Q: My target is the protein with UniProt accession B9LUV3: MVSLGLVVARFNDSVTEPMAEAAREAATDRDAVIVDEVSVPGAYDSPLAADRLARRDDVDAVAVVGAIVTGDTDHDHVIASATADKLTQVSLDRDTPVTFGVSGPGMSGAEARERIDKGADAAEAAIDLADELD

My starting binder is this antibody Fv: VH: QVQLVQSGAEVKKPGASVKVSCKGSGYTFTKYWMHWVRQAPGQRLEWIGEIYPGDSDTYYNQKFKGRVTLTVDISASTAYMELSSLRSEDTAVYYCARGRWVYHTGSYMDVWGQGTLVTVSS VL: DVVMTQSPLSLPVTPGEPASISCRSSQSLLHSRGNTYLSWYLQKPGQSPQLLIYGISNRFSGVPDRFSGSGSGTDFTLKISRVEAEDVGVYYCMQGTHQPYTFGQGTKVEIK

In silico complex, binder last:
């Protein structure tokens, strides 16, 4: 019924691959179809991939999964905010739901793994928005 | 074909450090977690920590409270565990073990090294 | 830390007979979306541990189908339908839901 595009960031694939697996499982559980997946180097590269998927006539919504693992720098916070802002802009420009499942900055490894569900949450939110705004 | 080969037995005095190596072969080193697990004589297995060579993501058992450091040398397909401020109760066989973290089955350790006996005695 | 408690700690068996090992956790091993991260290992005399079962019930490659795992929440079981001489050793359950990962005490299976 709902056709999803999925964007998966490769950075920190110890987290992002399980998040993508969770997203795929959530889509299957909702009888949605992932029509294409795009792999990008990092979360901050996802807006272009999301834009290309959102342009497709056969894509009803896009889910993005990525990780931003903080060190002692403000760089990670800036990247997370910029990525979220640009993904929101893609959604508005393409009139297509775009959700962002991110394992956020400042998170310990144990917390990161408990947040793998954010991949599933992003897929479910994308499906919910596609259904509600139909 | 997948093998983990560890460095040889060590005898140390209290207060010293030990660095155990674990060389992986027969698989893509950067795509699997490397775990470290120890077993004191007659005791249960005890998880020390894990490192993902692909991105250096590392998690430690808090019991070791900054005494353990896990590192990798990707070019040599080798993982290292360094344990400092050794005590007699650190006497154990130390294993490396390869594993994956998979969303629906979690973390599991599918290939184990032969073990490295570390003896701490005065 | 999550405490894993195995029962029995010693299990003498007659070859060809079934065996059952219990493992209980001090906390639910259910991850937030229903996954449970419980595995079983066998340490044969003088050897490193080897994986038998992961994700409660999935047999690892090469593990005979006489081994089966089951359970949920806090209670888990490993069954051996017909024990063979090669099955002797110490069996450990491990939880991987909560860090640090923790093992049970071990169950020593030996021939009567």
């Amino acid at each position: 019924m709902v056709s999803l595009g999925l964007v998966v960031a490769r950075f920190n694939d110890s987290v992002t691959e399980p998040m993508a697996e969770a997203a795929r499982e959530a889509a299957t559980d909702r009888d949605a179809v992932i029509v294409d997946e795009v792999s990008v180097p990092g979360a901050y590269d996802s807006p272009l991939a999301a834009d290309r998927l959102a342009r497709r006539d056969d894509v009803d919504a896009v889910a993005v999964v990525g990780a931003i693992v903080t060190g002692d720098t403000d760089h990670d916070h800036v990247i997370a905010s910029a990525t979220a802002d640009k993904l929101t802009q893609v959604s508005l420009d393409r009139d297509t739901p775009v959700t962002f499942g991110v394992s956020g900055p400042g998170m310990s490894g144990a917390e990161a793994r408990e947040r793998i569900d954010k991949g599933a949450d992003a897929a479910e939110a994308a499906i919910d928005l596609a259904d509600e705004l139909d | 074909q997948v093998q983990l080969v560890q460095s040889g037995a060590e005898v140390k005095k209290p207060g010293a450090s030990v660095k155990v190596s674990c060389k992986g072969s027969g698989y893509t080193f950067t795509k699997y977690w490397m775990h470290w697990v120890r077993q004191a004589p007659g005791q249960r297995l005890e998880w020390i920590g894990e490192i993902y060579p692909g991105d250096s993501d590392t998690y430690y058992n808090q019991k070791f409270k900054g005494r353990v450091t896990l590192t990798v040398d990707i070019s040599a397909s080798t993982a290292y565990m360094e344990l400092s401020s050794l005590r007699s109760e650190d006497t154990a066989v130390y294993y490396c073990a390869r594993g994956r973290w998979v969303y629906h089955t979690g973390s599991y350790m599918d290939v184990w090294g032969q073990g490295t006996l570390v003896t701490v005695s005065s | 830390d999550v405490v894993m408690t195995q029962s029995p700690l010693s299990l003498p068996v007659t070859p060809g007979e079934p065996a059952s090992i219990s493992c209980r956790s001090s906390q639910s091993l259910l991850h937030s979306r229903g996954n449970t991260y419980l595995s079983w290992y066998l340490q044969k005399p003088g050897q490193s541990p080897q994986l038998l079962i992961y994700g409660i019930s999935n047999r690892f490659s090469g593990v005979p189908d006489r081994f089966s795992g089951s359970g949920s929440g806090t209670d888990f079981t490993l069954k051996i339908s017909r024990v063979e001489a090669e099955d002797v050793g110490v069996y450990y359950c491990m939880q991987g839901t909560h860090q640090p990962y923790t093992f049970g005490q071990g169950t020593k299976v030996e021939i009567k």

Where do they meet?

A: On a mostly helical, acidic surface spanning N12 to E25 and G109 to E124, with a positive charge at R113. Unprefixed residues are the target's, while H: and L: mark the binder's heavy and light chains, each numbered sequentially. CDR-H1 and CDR-H2 face D13 and S14, CDR-H3 straddles both stretches, and CDR-L1 covers D117 to E124. Every structure and binding effect here is computed rather than measured.

Q: Should I expect H:Y59S/L:Y101E to leave binding intact, or change it?

A: The prediction is a large change for the worse. In the parent sequence, H:Y59 in CDR-H2 rests against G109 and R113, and L:Y101 in CDR-L3 hydrogen-bonds to R113. Glutamate could in principle pair with that arginine, but the mutant has no reliable pose. Removing both rings may leave R113 poorly enclosed.

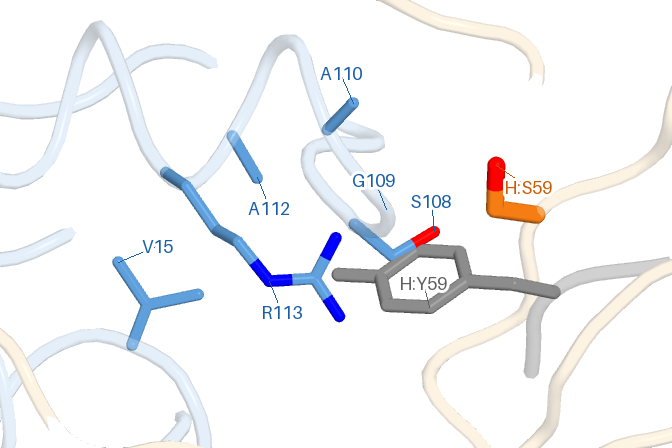
H:Y59S near G109, A112 and R113, with the old side chain gray, the new one orange and target residues blue. Dashes in these pictures mark polar contacts in a single prediction; some don't hold up in repeat predictions, and the text doesn't count them.

Q: I'm tempted to drop H:W33Y/H:E50Q/H:Y59S/L:R33F. Would I miss a better binder?

A: No, drop it; predicted binding declines sharply, and its placement is uncertain. In the parent sequence, H:W33 in CDR-H1 lies against S14, H:E50 in CDR-H2 pairs with R113, and L:R33 in CDR-L1 pairs with D121 and E124. Losing those complementary charges along with the H:Y59 ring plausibly hurts, though no mutation can be blamed alone.

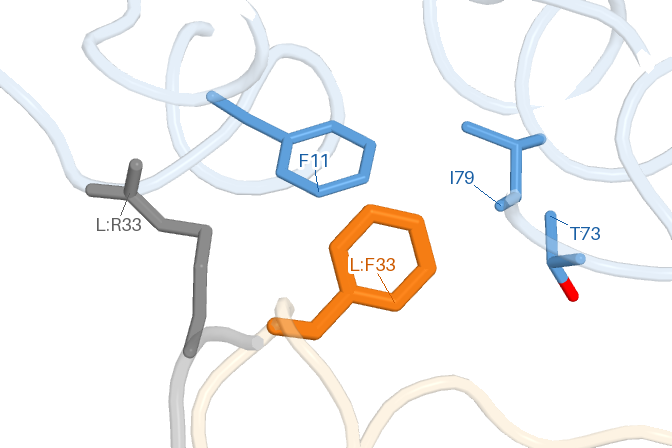
L:R33F with F11, T73 and I79, the old binder overlaid on the new pose.

Q: Is H:V102T/H:H104K/L:H31Y/L:Q99Y a weaker or stronger partner?

A: Stronger, the predictions suggest, so it becomes the parent sequence. All four original residues only graze the target. In CDR-H3, H:T102 stays marginal, but H:K104 engages E25 and forms a salt bridge with D29. L:Y31 in CDR-L1 and L:Y99 in CDR-L3 both press against R113 and hydrogen-bond to it, the former to its backbone. CDR-H2 also gains contacts with A112 and R115. Aromatic rings suit arginine's flat charged group, which may explain part of the gain.

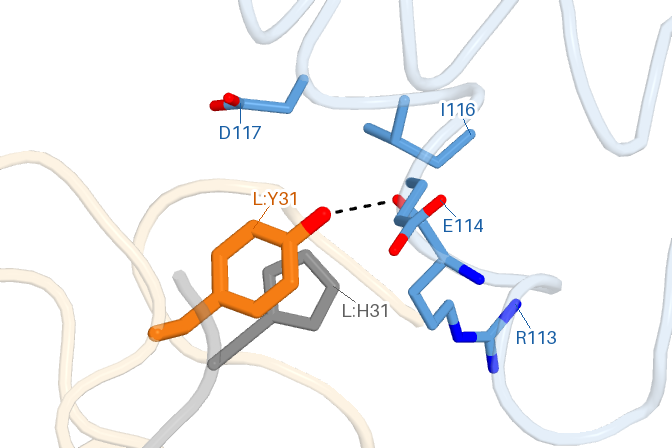
L:H31Y beside R113, E114 and D117.

Q: What happens to binding when the binder carries H:Y52R/H:D57Q?

A: It is predicted to deteriorate badly, leaving no dependable pose. In the parent's CDR-H2, H:Y52 covers D13 and S14, while H:D57 bonds to S14 and pairs with R115. Arginine might seem suited to D13, but it probably cannot replace the ring's flat surface, and glutamine lacks the charge to pair with R115.

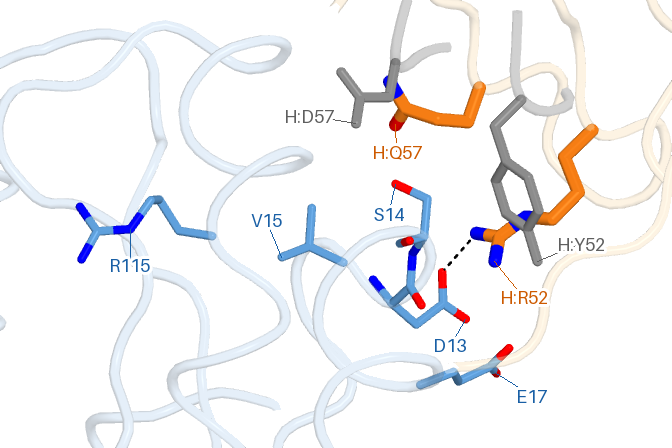
H:Y52R/H:D57Q near D13, S14 and R115.

Q: Is H:G54Y/H:T102V predicted to be the better binder?

A: No, far worse, with no convincing placement. Both parent residues make only glancing contact, H:G54 in CDR-H2 with D13 and H:T102 with E21. Since the starting binder accommodates H:V102, the likelier problem is a bulky tyrosine crowding the space where glycine sits.

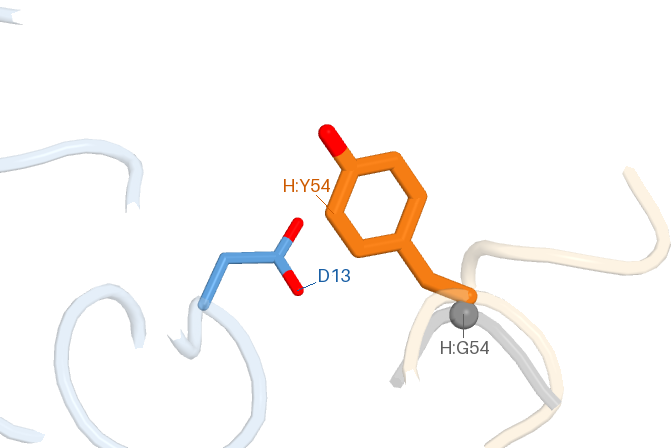
H:G54Y beside D13.

Q: Will H:T102V/L:R59T/L:H98K leave binding intact, or change it?

A: It leaves computed binding about intact, and the parent sequence stays. Valine skims E21 just as threonine does. The light-chain positions, in CDR-L2 and CDR-L3 respectively, make no lasting target contact before or after.

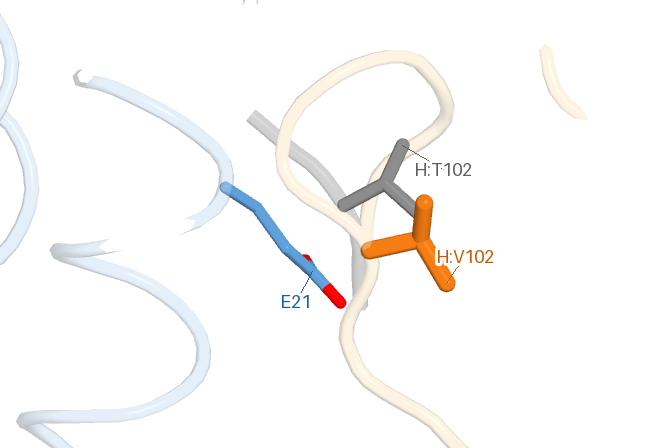
H:T102V beside E21.

Q: Would dropping H:T102V/L:N35K/L:R59T mean missing a better binder?

A: Yes, keep it; it is predicted to bind better and becomes the parent sequence. L:N35 in CDR-L1 has no stable contact, whereas the longer, positive lysine reaches E25 in a salt bridge. The other mutations add no contact and also appear in the previous, neutral mutant, which points to L:N35K without strictly isolating it. The gain comes despite H:K104 losing its packing against E25 and L:R33 a salt bridge with D117.

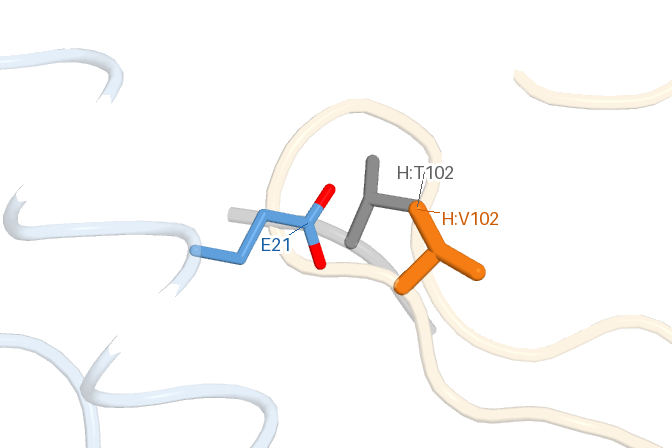
H:T102V next to E21.

Q: Is H:K31N/H:Y52Q/H:K104Y/L:R33H a weaker or stronger partner?

A: Much weaker, as modelled, and no trustworthy pose emerges. H:K104 is peripheral in the parent sequence, but H:K31 in CDR-H1 pairs with D13 and E17, L:R33 pairs with D121 and E124, and H:Y52 covers D13 and S14. Stripping positive charge and that ring probably loosens both ends of this acidic site.

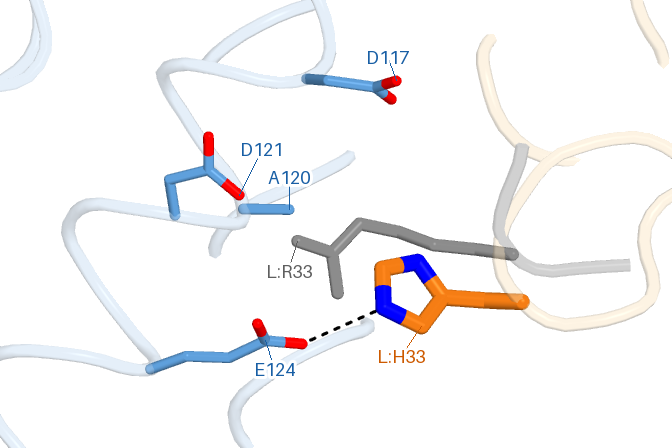
L:R33H near D117, A120, D121 and E124.

Q: What happens to binding with H:K31S/H:D57N/H:V102T/L:Y31W/L:G96S?

A: It is expected to improve, making this the parent sequence. L:W31 lays its broad ring against R113, replacing tyrosine's hydrogen bond to the E114 backbone. H:N57 keeps the bond to S14, L:S96 in CDR-L3 keeps a backbone hydrogen bond with R113, and H:T102 still grazes E21. L:Y99 gains packing against G109, but H:S31 gives up the lysine's salt bridges and H:Y52 its bond to D13. Better packing may outweigh those losses, though the five mutations cannot be separated.

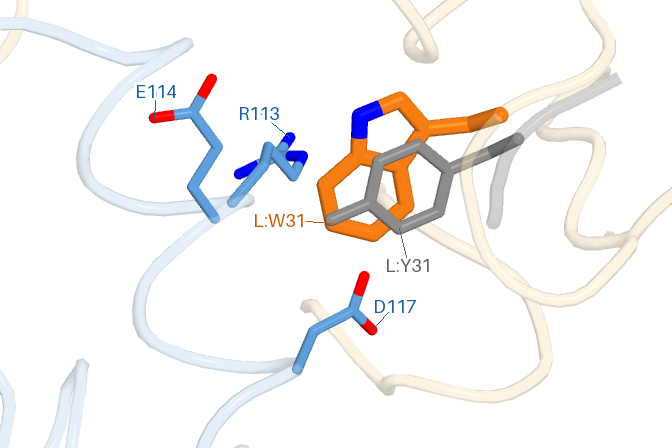
L:Y31W beside R113, E114 and D117.

Q: Is H:K104R/L:S39N predicted to be the better binder?

A: No, predicted comparable, so neither mutation is kept. Arginine brushes E21 and E25 as lysine does, and L:N39 in CDR-L1, like serine, stays off the target. H:Y59 gains contacts around G109 and R113, perhaps offsetting those lost by H:Y103 with D117 and by L:W31 and L:S96 with R113.

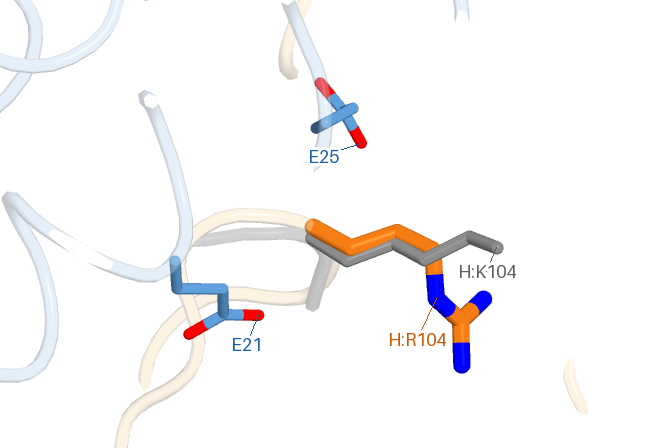
H:K104R near E21 and E25.

Q: Should I expect H:K104R/H:S107D to change binding?

A: Predicted binding stays much the same, and the parent sequence stands. H:R104 remains peripheral. In CDR-H3, H:D107 forms a salt bridge with R113 where serine has no regular contact. However, L:W31 and L:S96 let go of R113, so the arginine may simply be exchanging partners.

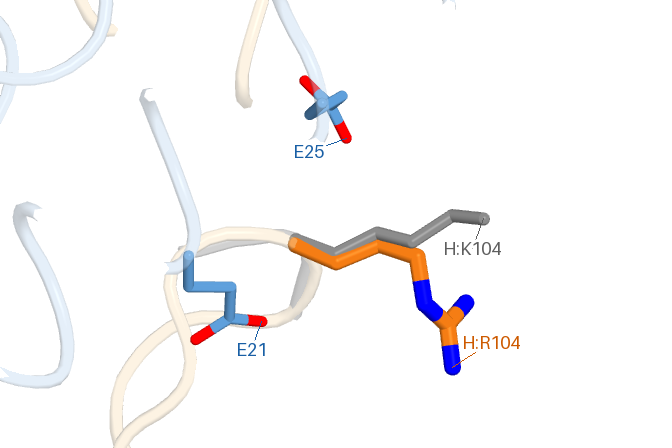
H:K104R with E21 and E25.

Q: I'm tempted to skip H:R100K/H:K104R/H:S107D. Would I lose a better binder?

A: No, it is modelled to bind about the same. Neither residue at H:100, in CDR-H3, holds on to the target. H:R104 gains a backbone hydrogen bond with E21, but H:D107 only skims R113. L:W31 trades its packing against R113 for a bond to D117, and the contacts seem rearranged without net benefit.

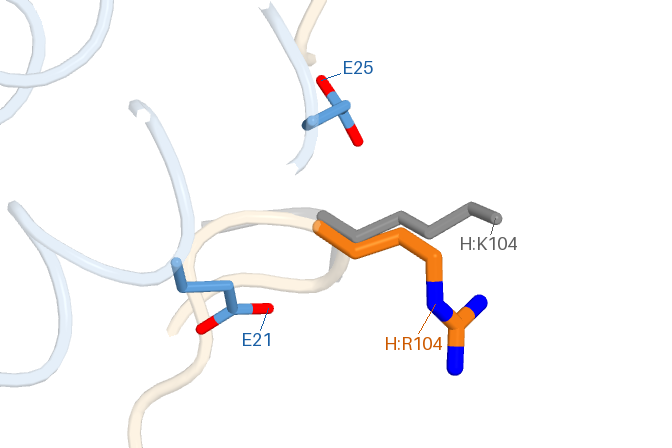
H:K104R alongside E21 and E25.

Q: Is H:S31K/H:S107D/L:S32H a weaker or stronger partner?

A: Neither, by prediction, so it is set aside. H:K31 recovers salt bridges with D13 and E17, and H:D107 pairs with R113. Against that, L:H32 in CDR-L1 merely leans on D117 where serine hydrogen-bonds, and L:W31 and L:S96 again lose R113. These changes may cancel.

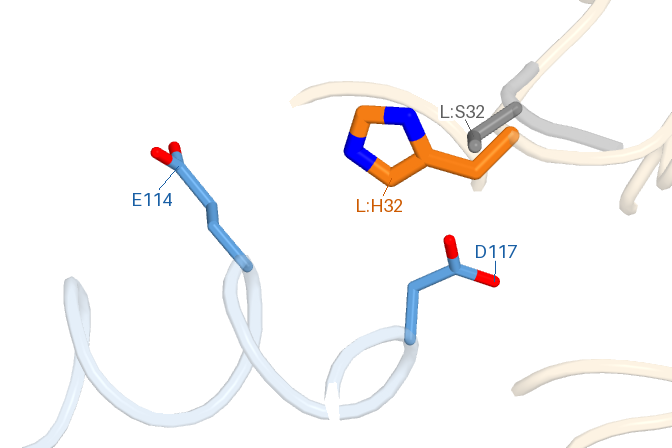
L:S32H near E114 and D117.

Q: What happens when the binder carries H:S31K/H:R100Y/L:T97Y?

A: Computed binding stays level, and the parent sequence is unchanged. H:K31 pairs with D13, and L:Y97 in CDR-L3 makes a backbone hydrogen bond with R113, both from previously unengaged positions. H:Y100 stays out of contact. The contacts do not explain why these additions bring no benefit.

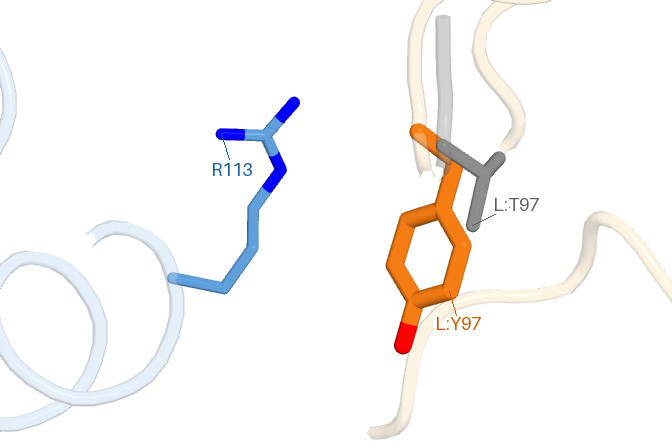
L:T97Y beside R113.

Q: Is H:S31K/H:R100K predicted to be the better binder?

A: Yes, predicted better, and it becomes the parent sequence. Unlike serine, H:K31 reaches the acidic D13, and H:Y52 regains its packing and hydrogen bond there. H:K100, like arginine, has no persistent contact. Each mutation also occurs in a neutral mutant, so the gain seems to depend on the combination in a way the contacts leave unexplained.

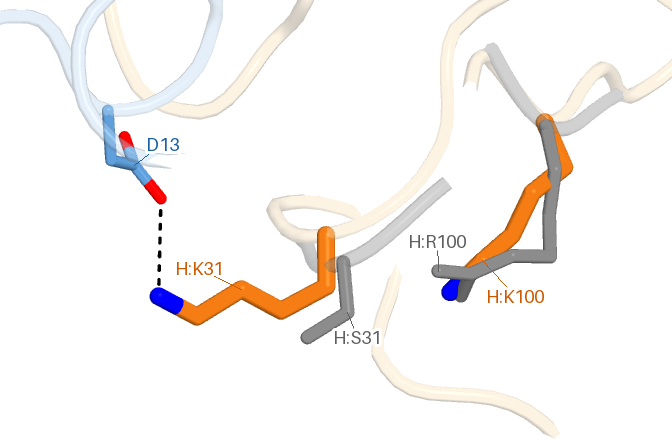
H:S31K/H:R100K with D13.

Q: Does H:G54S/H:K100R/H:S107D leave binding intact, or change it?

A: It is expected to leave it intact, and is not carried forward. H:S54 adds a hydrogen bond to D13 that glycine lacks, suggesting room for a small side chain. H:Y52 loses its own bond to D13, however, and H:Y59 and H:W101 lose some packing. Neither mutated CDR-H3 position engages the target.

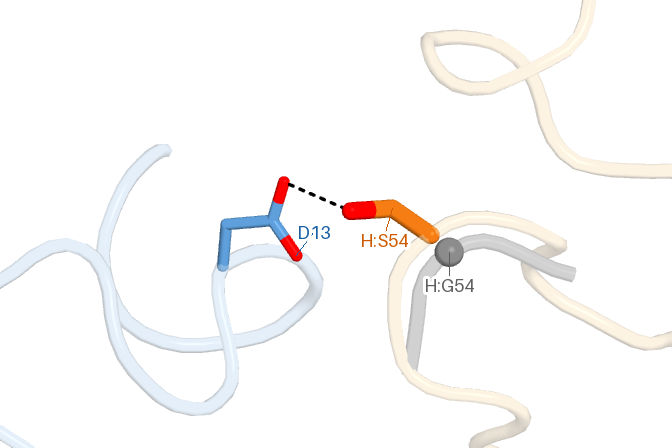
H:G54S beside D13.

Q: Would I miss a better binder by dropping H:K100Y/H:T102K/H:S107D?

A: No, drop it; predicted binding declines slightly. H:K102 turns a glancing contact with E21 into a salt bridge, while the other two positions remain unengaged. The contacts do not account for the decline, though exposed salt bridges often barely repay the cost of shedding water.

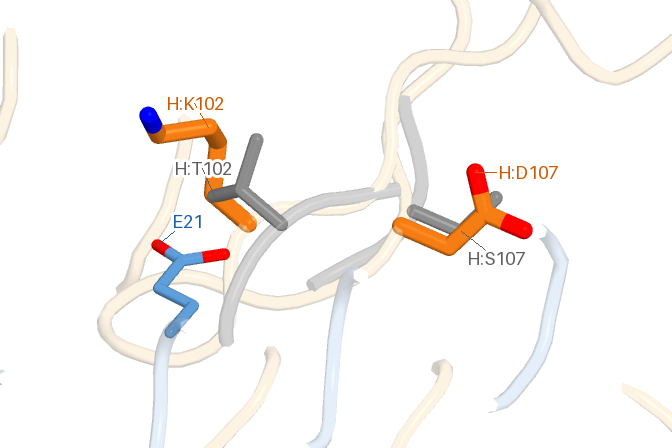
H:T102K/H:S107D with E21.

Q: Which design comes out best overall?

A: The one reached with H:S31K/H:R100K, which has a confidently modelled interface and is predicted to bind far better than the start. Its net mutations are H:D57N/H:R100K/H:V102T/H:H104K and L:H31W/L:N35K/L:R59T/L:G96S/L:Q99Y.

Its sequence is: VH: QVQLVQSGAEVKKPGASVKVSCKGSGYTFTKYWMHWVRQAPGQRLEWIGEIYPGDSNTYYNQKFKGRVTLTVDISASTAYMELSSLRSEDTAVYYCARGKWTYKTGSYMDVWGQGTLVTVSS VL: DVVMTQSPLSLPVTPGEPASISCRSSQSLLWSRGKTYLSWYLQKPGQSPQLLIYGISNTFSGVPDRFSGSGSGTDFTLKISRVEAEDVGVYYCMQSTHYPYTFGQGTKVEIK

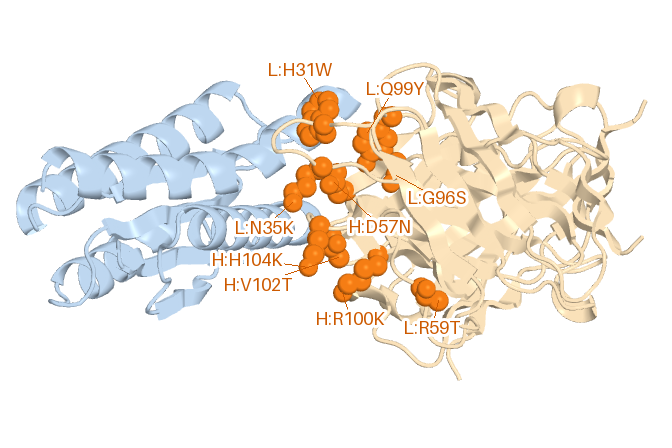
The whole final complex, with the target pale blue, the binder pale orange and side chains that differ from the start as orange spheres.

Q: So what does this target want from a binder?

A: The predictions favor an aromatic center edged with positive charge. H:W101 and H:Y103, never mutated here, lie across the helices around P18, A22 and I116. H:Y59, L:W31 and L:Y99 line the stretch from G109 to R115, while H:W33 and H:Y52 cover S14. Around them, H:K31 pairs with D13, L:K35 with E25, and L:R33 with D121 and E124. Short polar side chains supply hydrogen bonds, H:D55 and H:N57 to S14 and L:S32 to D117.

They disfavor combinations that remove the rings at H:52 or H:59, replace L:R33, or put bulk at H:54. Extra salt bridges from H:102 or H:107 bring no predicted gain in the combinations tried, so each new contact is best weighed against what it displaces.